Side-chain replacements in a minibinder against a Treponema DUF1015 protein

The target is a DUF1015 domain-containing protein from Treponema, with the sequence: MKFEKLFESKENKLYKIDGTQVPVTKEMAYPVKWSDVEGAEEEYDEAALAKLRDDLKKLEEEGRYVFIEPVYDKEAIPGQFISAMKHTSRRIKDCASVIGFAIPEQVAGDADVVSAFIEKIGEKHPHYVYFAKKACRDDIVLY

The starting minibinder has the sequence: QPPTPFQLFAAMPDDDEEDPAFDAAFNAWKRAYMAANGGENTAEEFVLRRRRRREMRRLWRQQ

Co-folded model of the target and the binder:
Amino acid sequence: MKFEKLFESKENKLYKIDGTQVPVTKEMAYPVKWSDVEGAEEEYDEAALAKLRDDLKKLEEEGRYVFIEPVYDKEAIPGQFISAMKHTSRRIKDCASVIGFAIPEQVAGDADVVSAFIEKIGEKHPHYVYFAKKACRDDIVLY
Amino acid sequence: QPPTPFQLFAAMPDDDEEDPAFDAAFNAWKRAYMAANGGENTAEEFVLRRRRRREMRRLWRQQ
């Protein structure tokens, strides 16, 4: 399935492609626990991911848009986190309801980690927009 | 200045191939390796295990 870009970030704010500013609401943040996705290093819970996909497909049927909000609830290096979220993005790649990912506060202050997160996830998802509670770049939506 | 271990991770190509038999073989190696070496979760050890996976995948494809 080919996804068109429907949203973009500009000056830390969210816009539709037509230029209309979209306020970010709490209902747009879809929490996903890192510990629910990954058990041992780079070993993923595919049943949990399939359920996530099915839930996001239901939101798609409702015409809703969300961004994945990873819950940084494991104590491992940031590269392991990025790999888990990239894997998650692959399992939900056919969900039109997903417009991007948030970058958790635990890593949002590290420019190298932020860049790698966006680059690796964005490889197969060029339509994604990125969100954070604190932004080190103006192409990240503050929420 | 040499790259940090995180920079080395970031520069590595991802291994997105889906192969459950390979995954089982690699995870068996990984678990044995980590048991023998304390299972450290450092950037250096993560990069080492990522490089080993790439090498094992390459050899796996050749059989």

All structures and binding outcomes described here are computed, and none has been measured.

Trial 1 applies F9I/E18F to the starting design, the initial parent sequence, and predicted affinity falls sharply. In the binder's first helix, F9 lies against target G79, I82 and K120, whereas the smaller isoleucine keeps only G79. In the following loop, E18 forms salt bridges with target R90 and R91, which phenylalanine exchanges for a contact with target E46. Either the lost packing or the lost charge pairing could be responsible.

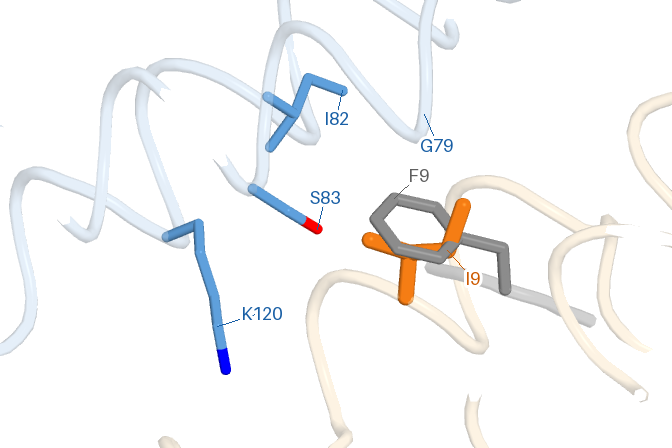
F9I is shown near target G79, I82 and K120, with the old side chain in gray, the new one in orange and target residues in blue. Throughout, dashed lines are the polar contacts of just the one model drawn; some don't hold up in repeat predictions, and the text doesn't count them.

Trial 2, A10G, is predicted to bind much worse. Binder A10 only grazes target A116 and K120, so little direct contact is at stake, although the hydrogen bond from binder N41 to target Q80 also disappears. The contacts hardly explain so large an effect; the flexibility of glycine may destabilize the first helix.

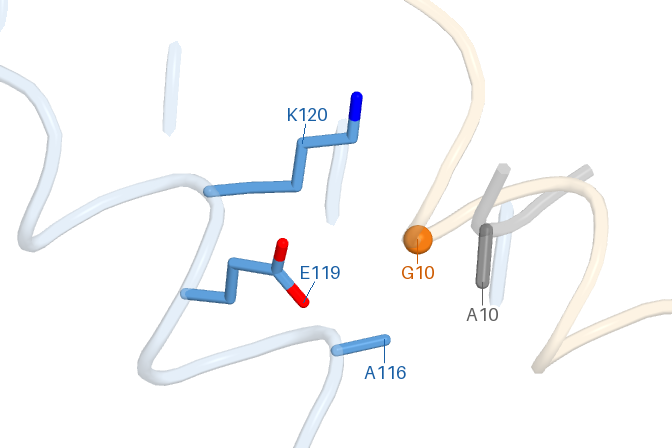
A10G is shown beside target A116, E119 and K120.

In trial 3, F6M/E18Y is expected to reduce affinity. F6, in the binder's first helix, covers a largely nonpolar patch formed by target P78, I82, D112, V113 and A116, and methionine retains all but A116. Tyrosine at position 18 merely brushes target R91, giving up the salt bridges to R90 and R91. Removing that charge is a plausible cost, but it cannot be separated from the change at position 6.

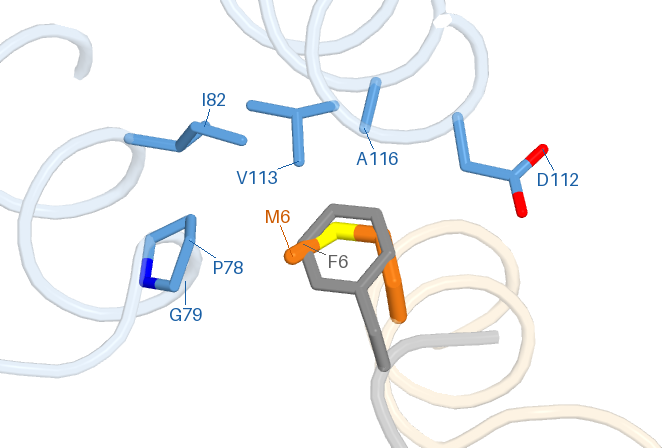
F6M is shown among target P78, I82, D112, V113 and A116.

Trial 4 introduces F46Y and leaves predicted affinity about the same. F46, in the binder's third helix, rests against target E41, E42, I77, G79 and Q80. Tyrosine preserves this packing and adds hydrogen bonds to target E42 and S83, which may only repay the cost of taking its hydroxyl out of water. The parent sequence is unchanged.

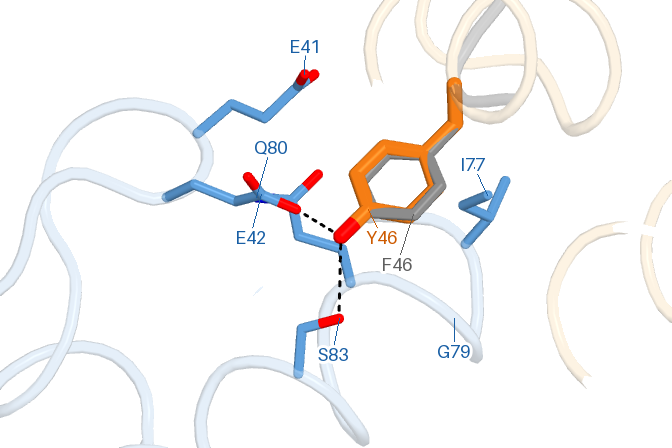
F46Y is shown with target E41, E42, I77, G79, Q80 and S83.

With F9W/N27R in trial 5, predicted affinity rises. Tryptophan meets the same target residues as phenylalanine, G79, I82 and K120, but offers them a broader ring. In the binder's second helix, R27 touches target E43 as asparagine did, and its positive charge may suit this acidic loop even without a salt bridge. This trial alone cannot apportion the gain, and both replacements enter the parent sequence.

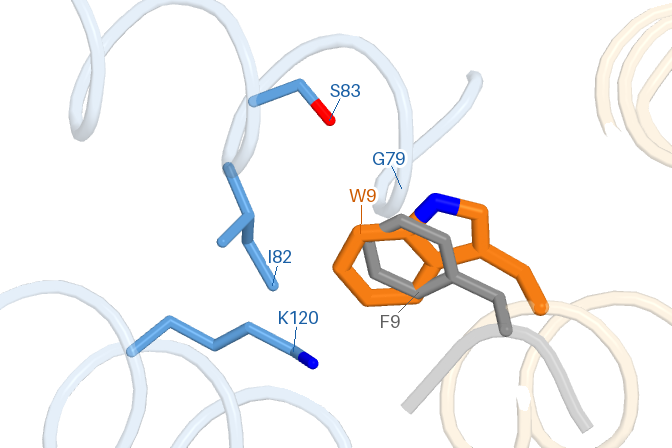
F9W is shown against target G79, I82, S83 and K120.

Trial 6, F6H/R27Y, is computed to be strongly unfavorable. In the parent sequence, F6 covers the patch around target I82 and V113, and R27 lies against target E43. The variant cannot be placed reliably on the target, so its contacts are unknown. A more polar ring on the patch and the loss of a positive charge near the acidic loop are both possible causes.

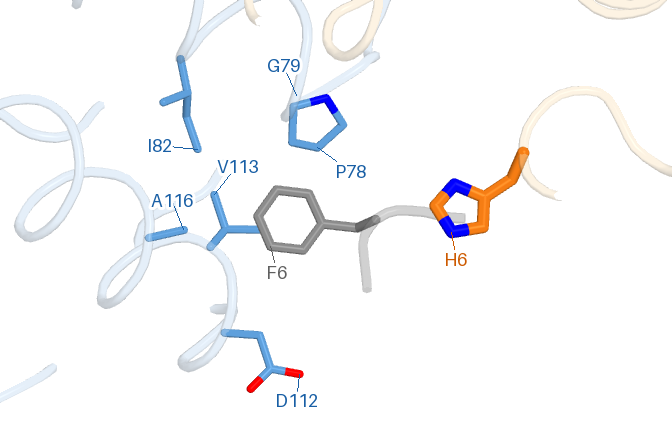
F6H is shown near target P78, I82 and V113, with the variant superimposed on the pose of the parent sequence.

In trial 7, F6N lowers predicted affinity steeply. Of the target patch that phenylalanine covers, asparagine retains only V113, and it forms a hydrogen bond to target D110. That bond, along with new contacts from neighboring binder residues, apparently cannot compensate for the loss of a large hydrophobic side chain.

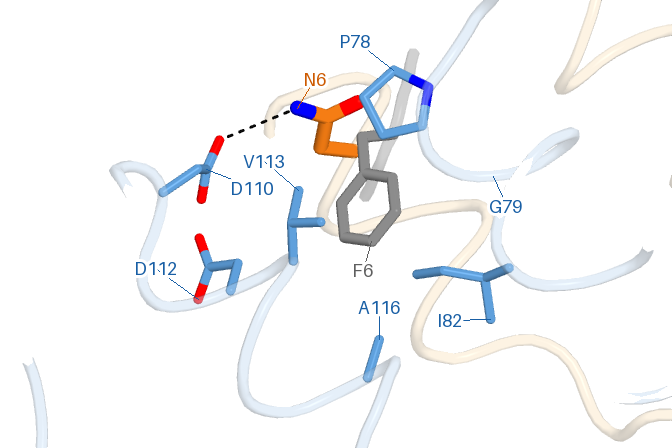
F6N is shown with target P78, I82, D110, V113 and A116.

Trial 8 makes the replacement E18D, and the variant is predicted to bind far worse. The glutamate pairs with target R90 and R91, while the aspartate variant yields no dependable binding geometry. Because the charge is conserved, the result suggests that reach or local loop conformation matters, aspartate being shorter by one methylene group.

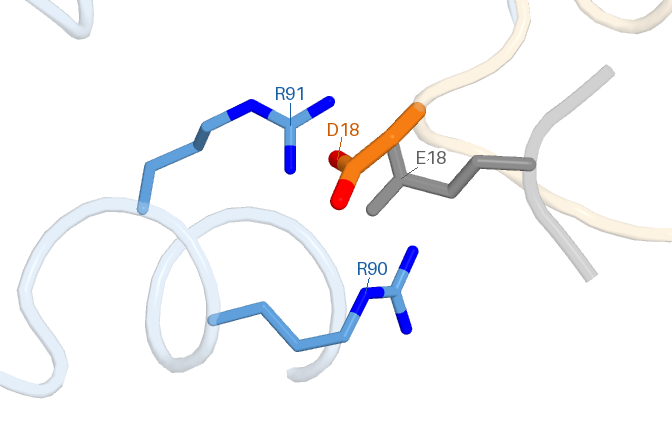
E18D is shown near target R90 and R91, with the variant overlaid on the pose of the parent sequence.

Trial 9, the reversion W9F, is expected to reduce affinity. Phenylalanine still touches target G79, I82 and K120, but binder F6 loses its contact with target G79, while some earlier contacts of the binder's acidic loop return. Since R27 is retained, this comparison isolates a benefit of tryptophan, probably from fuller coverage of the same surface. W9 stays in the parent sequence.

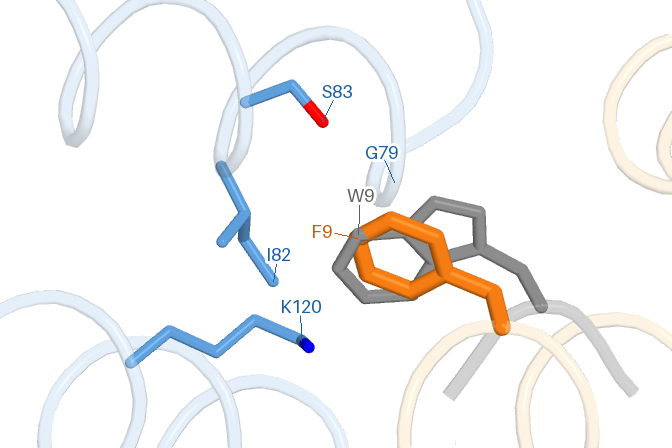
W9F is shown against target G79, I82, S83 and K120.

Predicted affinity falls sharply with R53I in trial 10. In the parent sequence, R53 extends from the third helix to lie against target E42 and form a salt bridge with it. Isoleucine makes no persistent contact, presumably because it has neither the length nor the charge. New packing of binder R50 against target E41 and E42 does not appear to make up the difference.

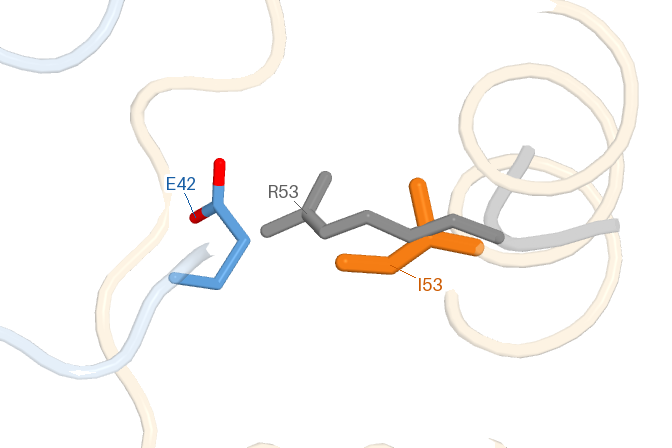
R53I is shown beside target E42.

Trial 11, D14Q/R49K, is computed to be roughly neutral. Binder loop residue D14 forms salt bridges with target K86 and K120 but sits near the like charge of E123. Glutamine touches both lysines and hydrogen bonds to K86, perhaps balancing lost attraction with relieved repulsion. In the third helix, lysine at position 49 preserves the arginine's salt bridge to target E41. Neither replacement is carried forward.

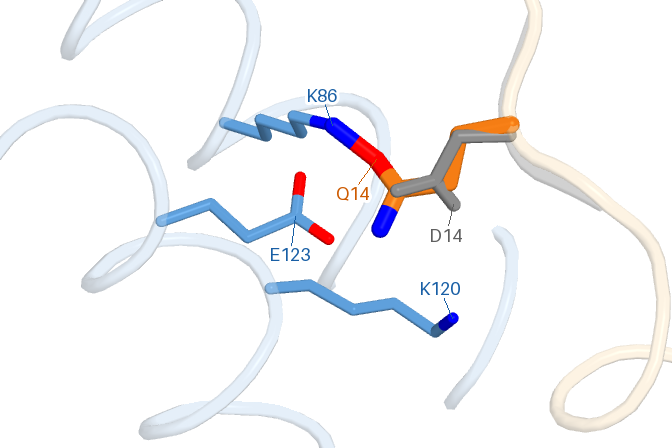
D14Q is shown with target K86, K120 and E123.

In trial 12, the F46L variant is predicted to bind worse. Leucine reaches the same target residues as phenylalanine in the parent sequence, E41, I77, G79 and Q80, although the salt bridge between binder R50 and target E42 is lost amid other shifts. A flat aromatic ring may fit this surface more closely than a branched side chain.

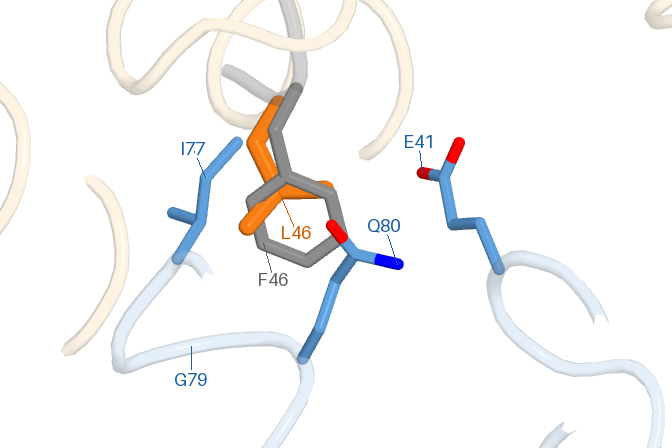
F46L is shown against target E41, I77, G79 and Q80.

Trial 13 combines N41T/F46Y and is expected to reduce affinity greatly. Binder N41, in the loop before the third helix, touches target E75 in the parent sequence, near the surface occupied by F46. No trustworthy arrangement of the variant complex emerges. The neutral result for F46Y in trial 4 casts suspicion on the β-branched threonine, but the parent sequence has since changed and the combination could be at fault.

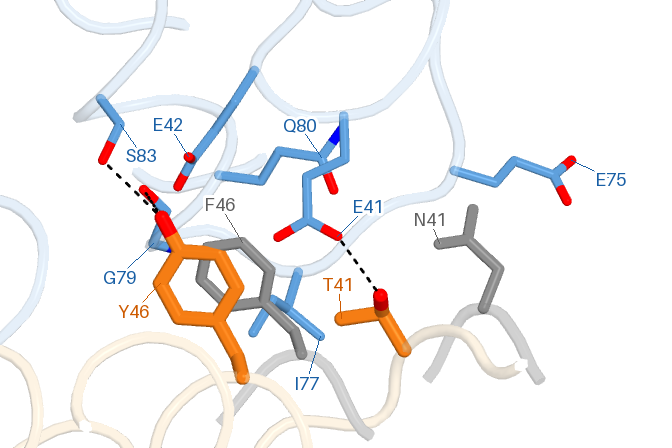
N41T/F46Y is shown with target E41, E42, E75, I77, Q80 and S83.

Trial 14, D16E/F46M, is computed to be unfavorable. Binder loop residue D16 forms salt bridges with target K86 and R90; the longer glutamate pairs with K86 and K124 instead, holding R90 through packing and a backbone hydrogen bond. Methionine at position 46 keeps target I77, G79 and Q80 but loses E41. The outcome is consistent with a preference for a ring there, though the rearranged salt bridges may also contribute.

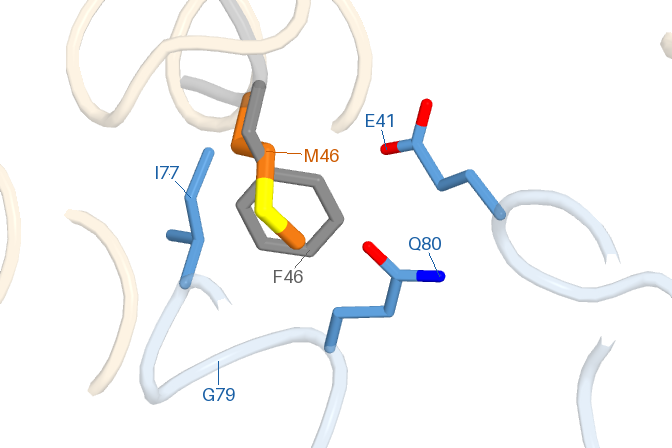
F46M is shown beside target E41, I77, G79 and Q80.

With F6I/D14G in trial 15, predicted affinity falls. Isoleucine remains on target P78, V113 and A116 but no longer reaches G79, I82 or D112. Glycine at position 14 gives up the salt bridges to target K86 and K120 and may loosen the binder loop. Both replacements remove contacts, and their separate costs are unresolved.

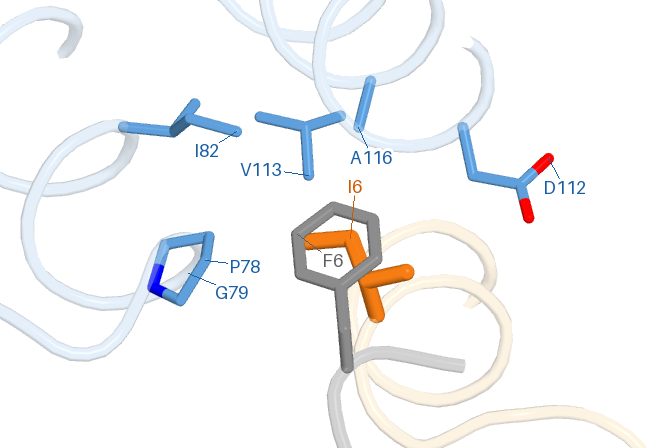
F6I is shown among target P78, G79, I82, D112, V113 and A116.

Trial 16 introduces F6H alone, and the variant is predicted to bind much worse. Histidine retains only V113 from the target patch covered by phenylalanine. An aromatic ring therefore seems insufficient if it is small and polar. This replacement could by itself account for the outcome of trial 6, which leaves the effect of R27Y unknown.

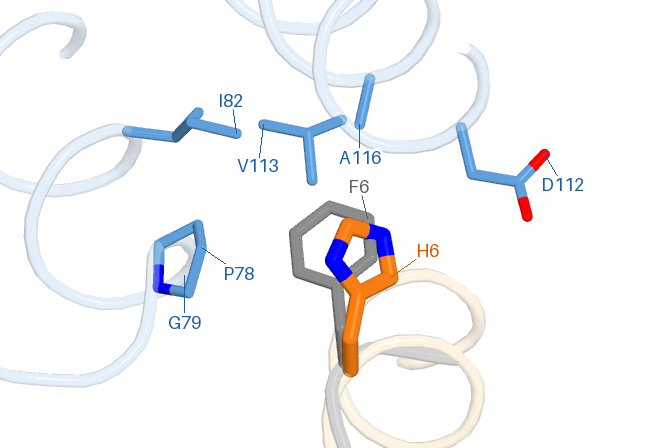
F6H is shown with target P78, G79, I82, D112, V113 and A116.

In trial 17, M34R is expected to enhance affinity. M34, in the binder's second helix, has no lasting contact with the target, whereas arginine forms a salt bridge with target E41. Nearby, binder K30 gains a hydrogen bond to the backbone of target E42 and packs against E43. Some contacts are lost, including the salt bridge from binder R49 to target E41, but added positive charge facing the acidic loop appears to outweigh them. The replacement is retained.

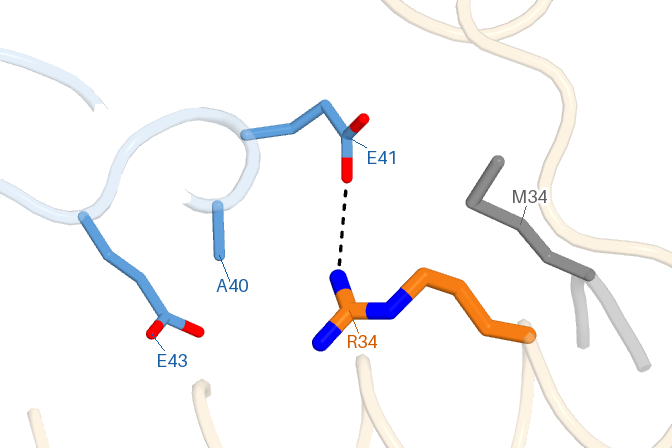
M34R is shown near target A40, E41 and E43.

The best design overall carries F9W/N27R/M34R and is predicted to bind far better than the starting design. Its sequence is: QPPTPFQLWAAMPDDDEEDPAFDAAFRAWKRAYRAANGGENTAEEFVLRRRRRREMRRLWRQQ

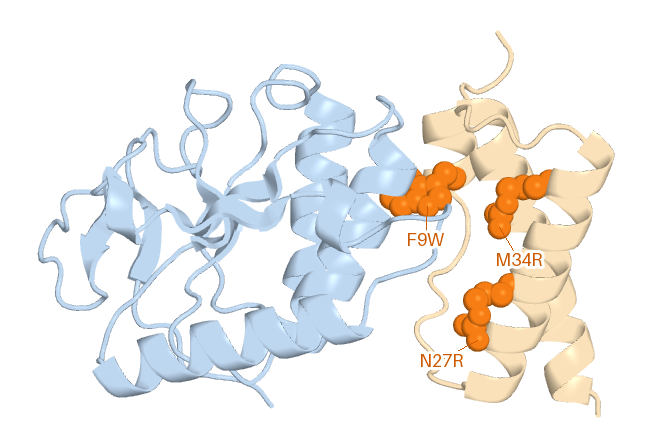
The final complex is shown with the target in pale blue, the binder in pale orange and the side chains changed by F9W/N27R/M34R as orange spheres.

The predictions favor a binder that sets large aromatic side chains against the target surface around G79 and I82. Binder position 6 does best with phenylalanine, and polar asparagine or histidine is very costly there. Position 9 prefers tryptophan to phenylalanine, and the adjacent position 10 prefers alanine to glycine. Position 46 accepts phenylalanine or, in the starting design, tyrosine, while leucine is less favorable.

Around these rings, the predictions favor complementary charge. The binder's acidic loop faces target K86, R90, R91 and K120 through D14, D16 and E18. Position 18 appears to need the full length of glutamate, whereas glutamine is tolerated at position 14, at least alongside R49K. The target's acidic E41, E42 and E43 call for long, basic side chains, supplied by binder R27, K30, R31, R34 and R49, although the separate value of R27 is untested. Binder R53 is also worth keeping, even though its salt bridge is not evident in the final complex. The changes to avoid for predicted affinity are smaller side chains at the aromatic positions, glycine at position 10, a shortened or uncharged residue at position 18, and a hydrophobic residue such as isoleucine in place of R53.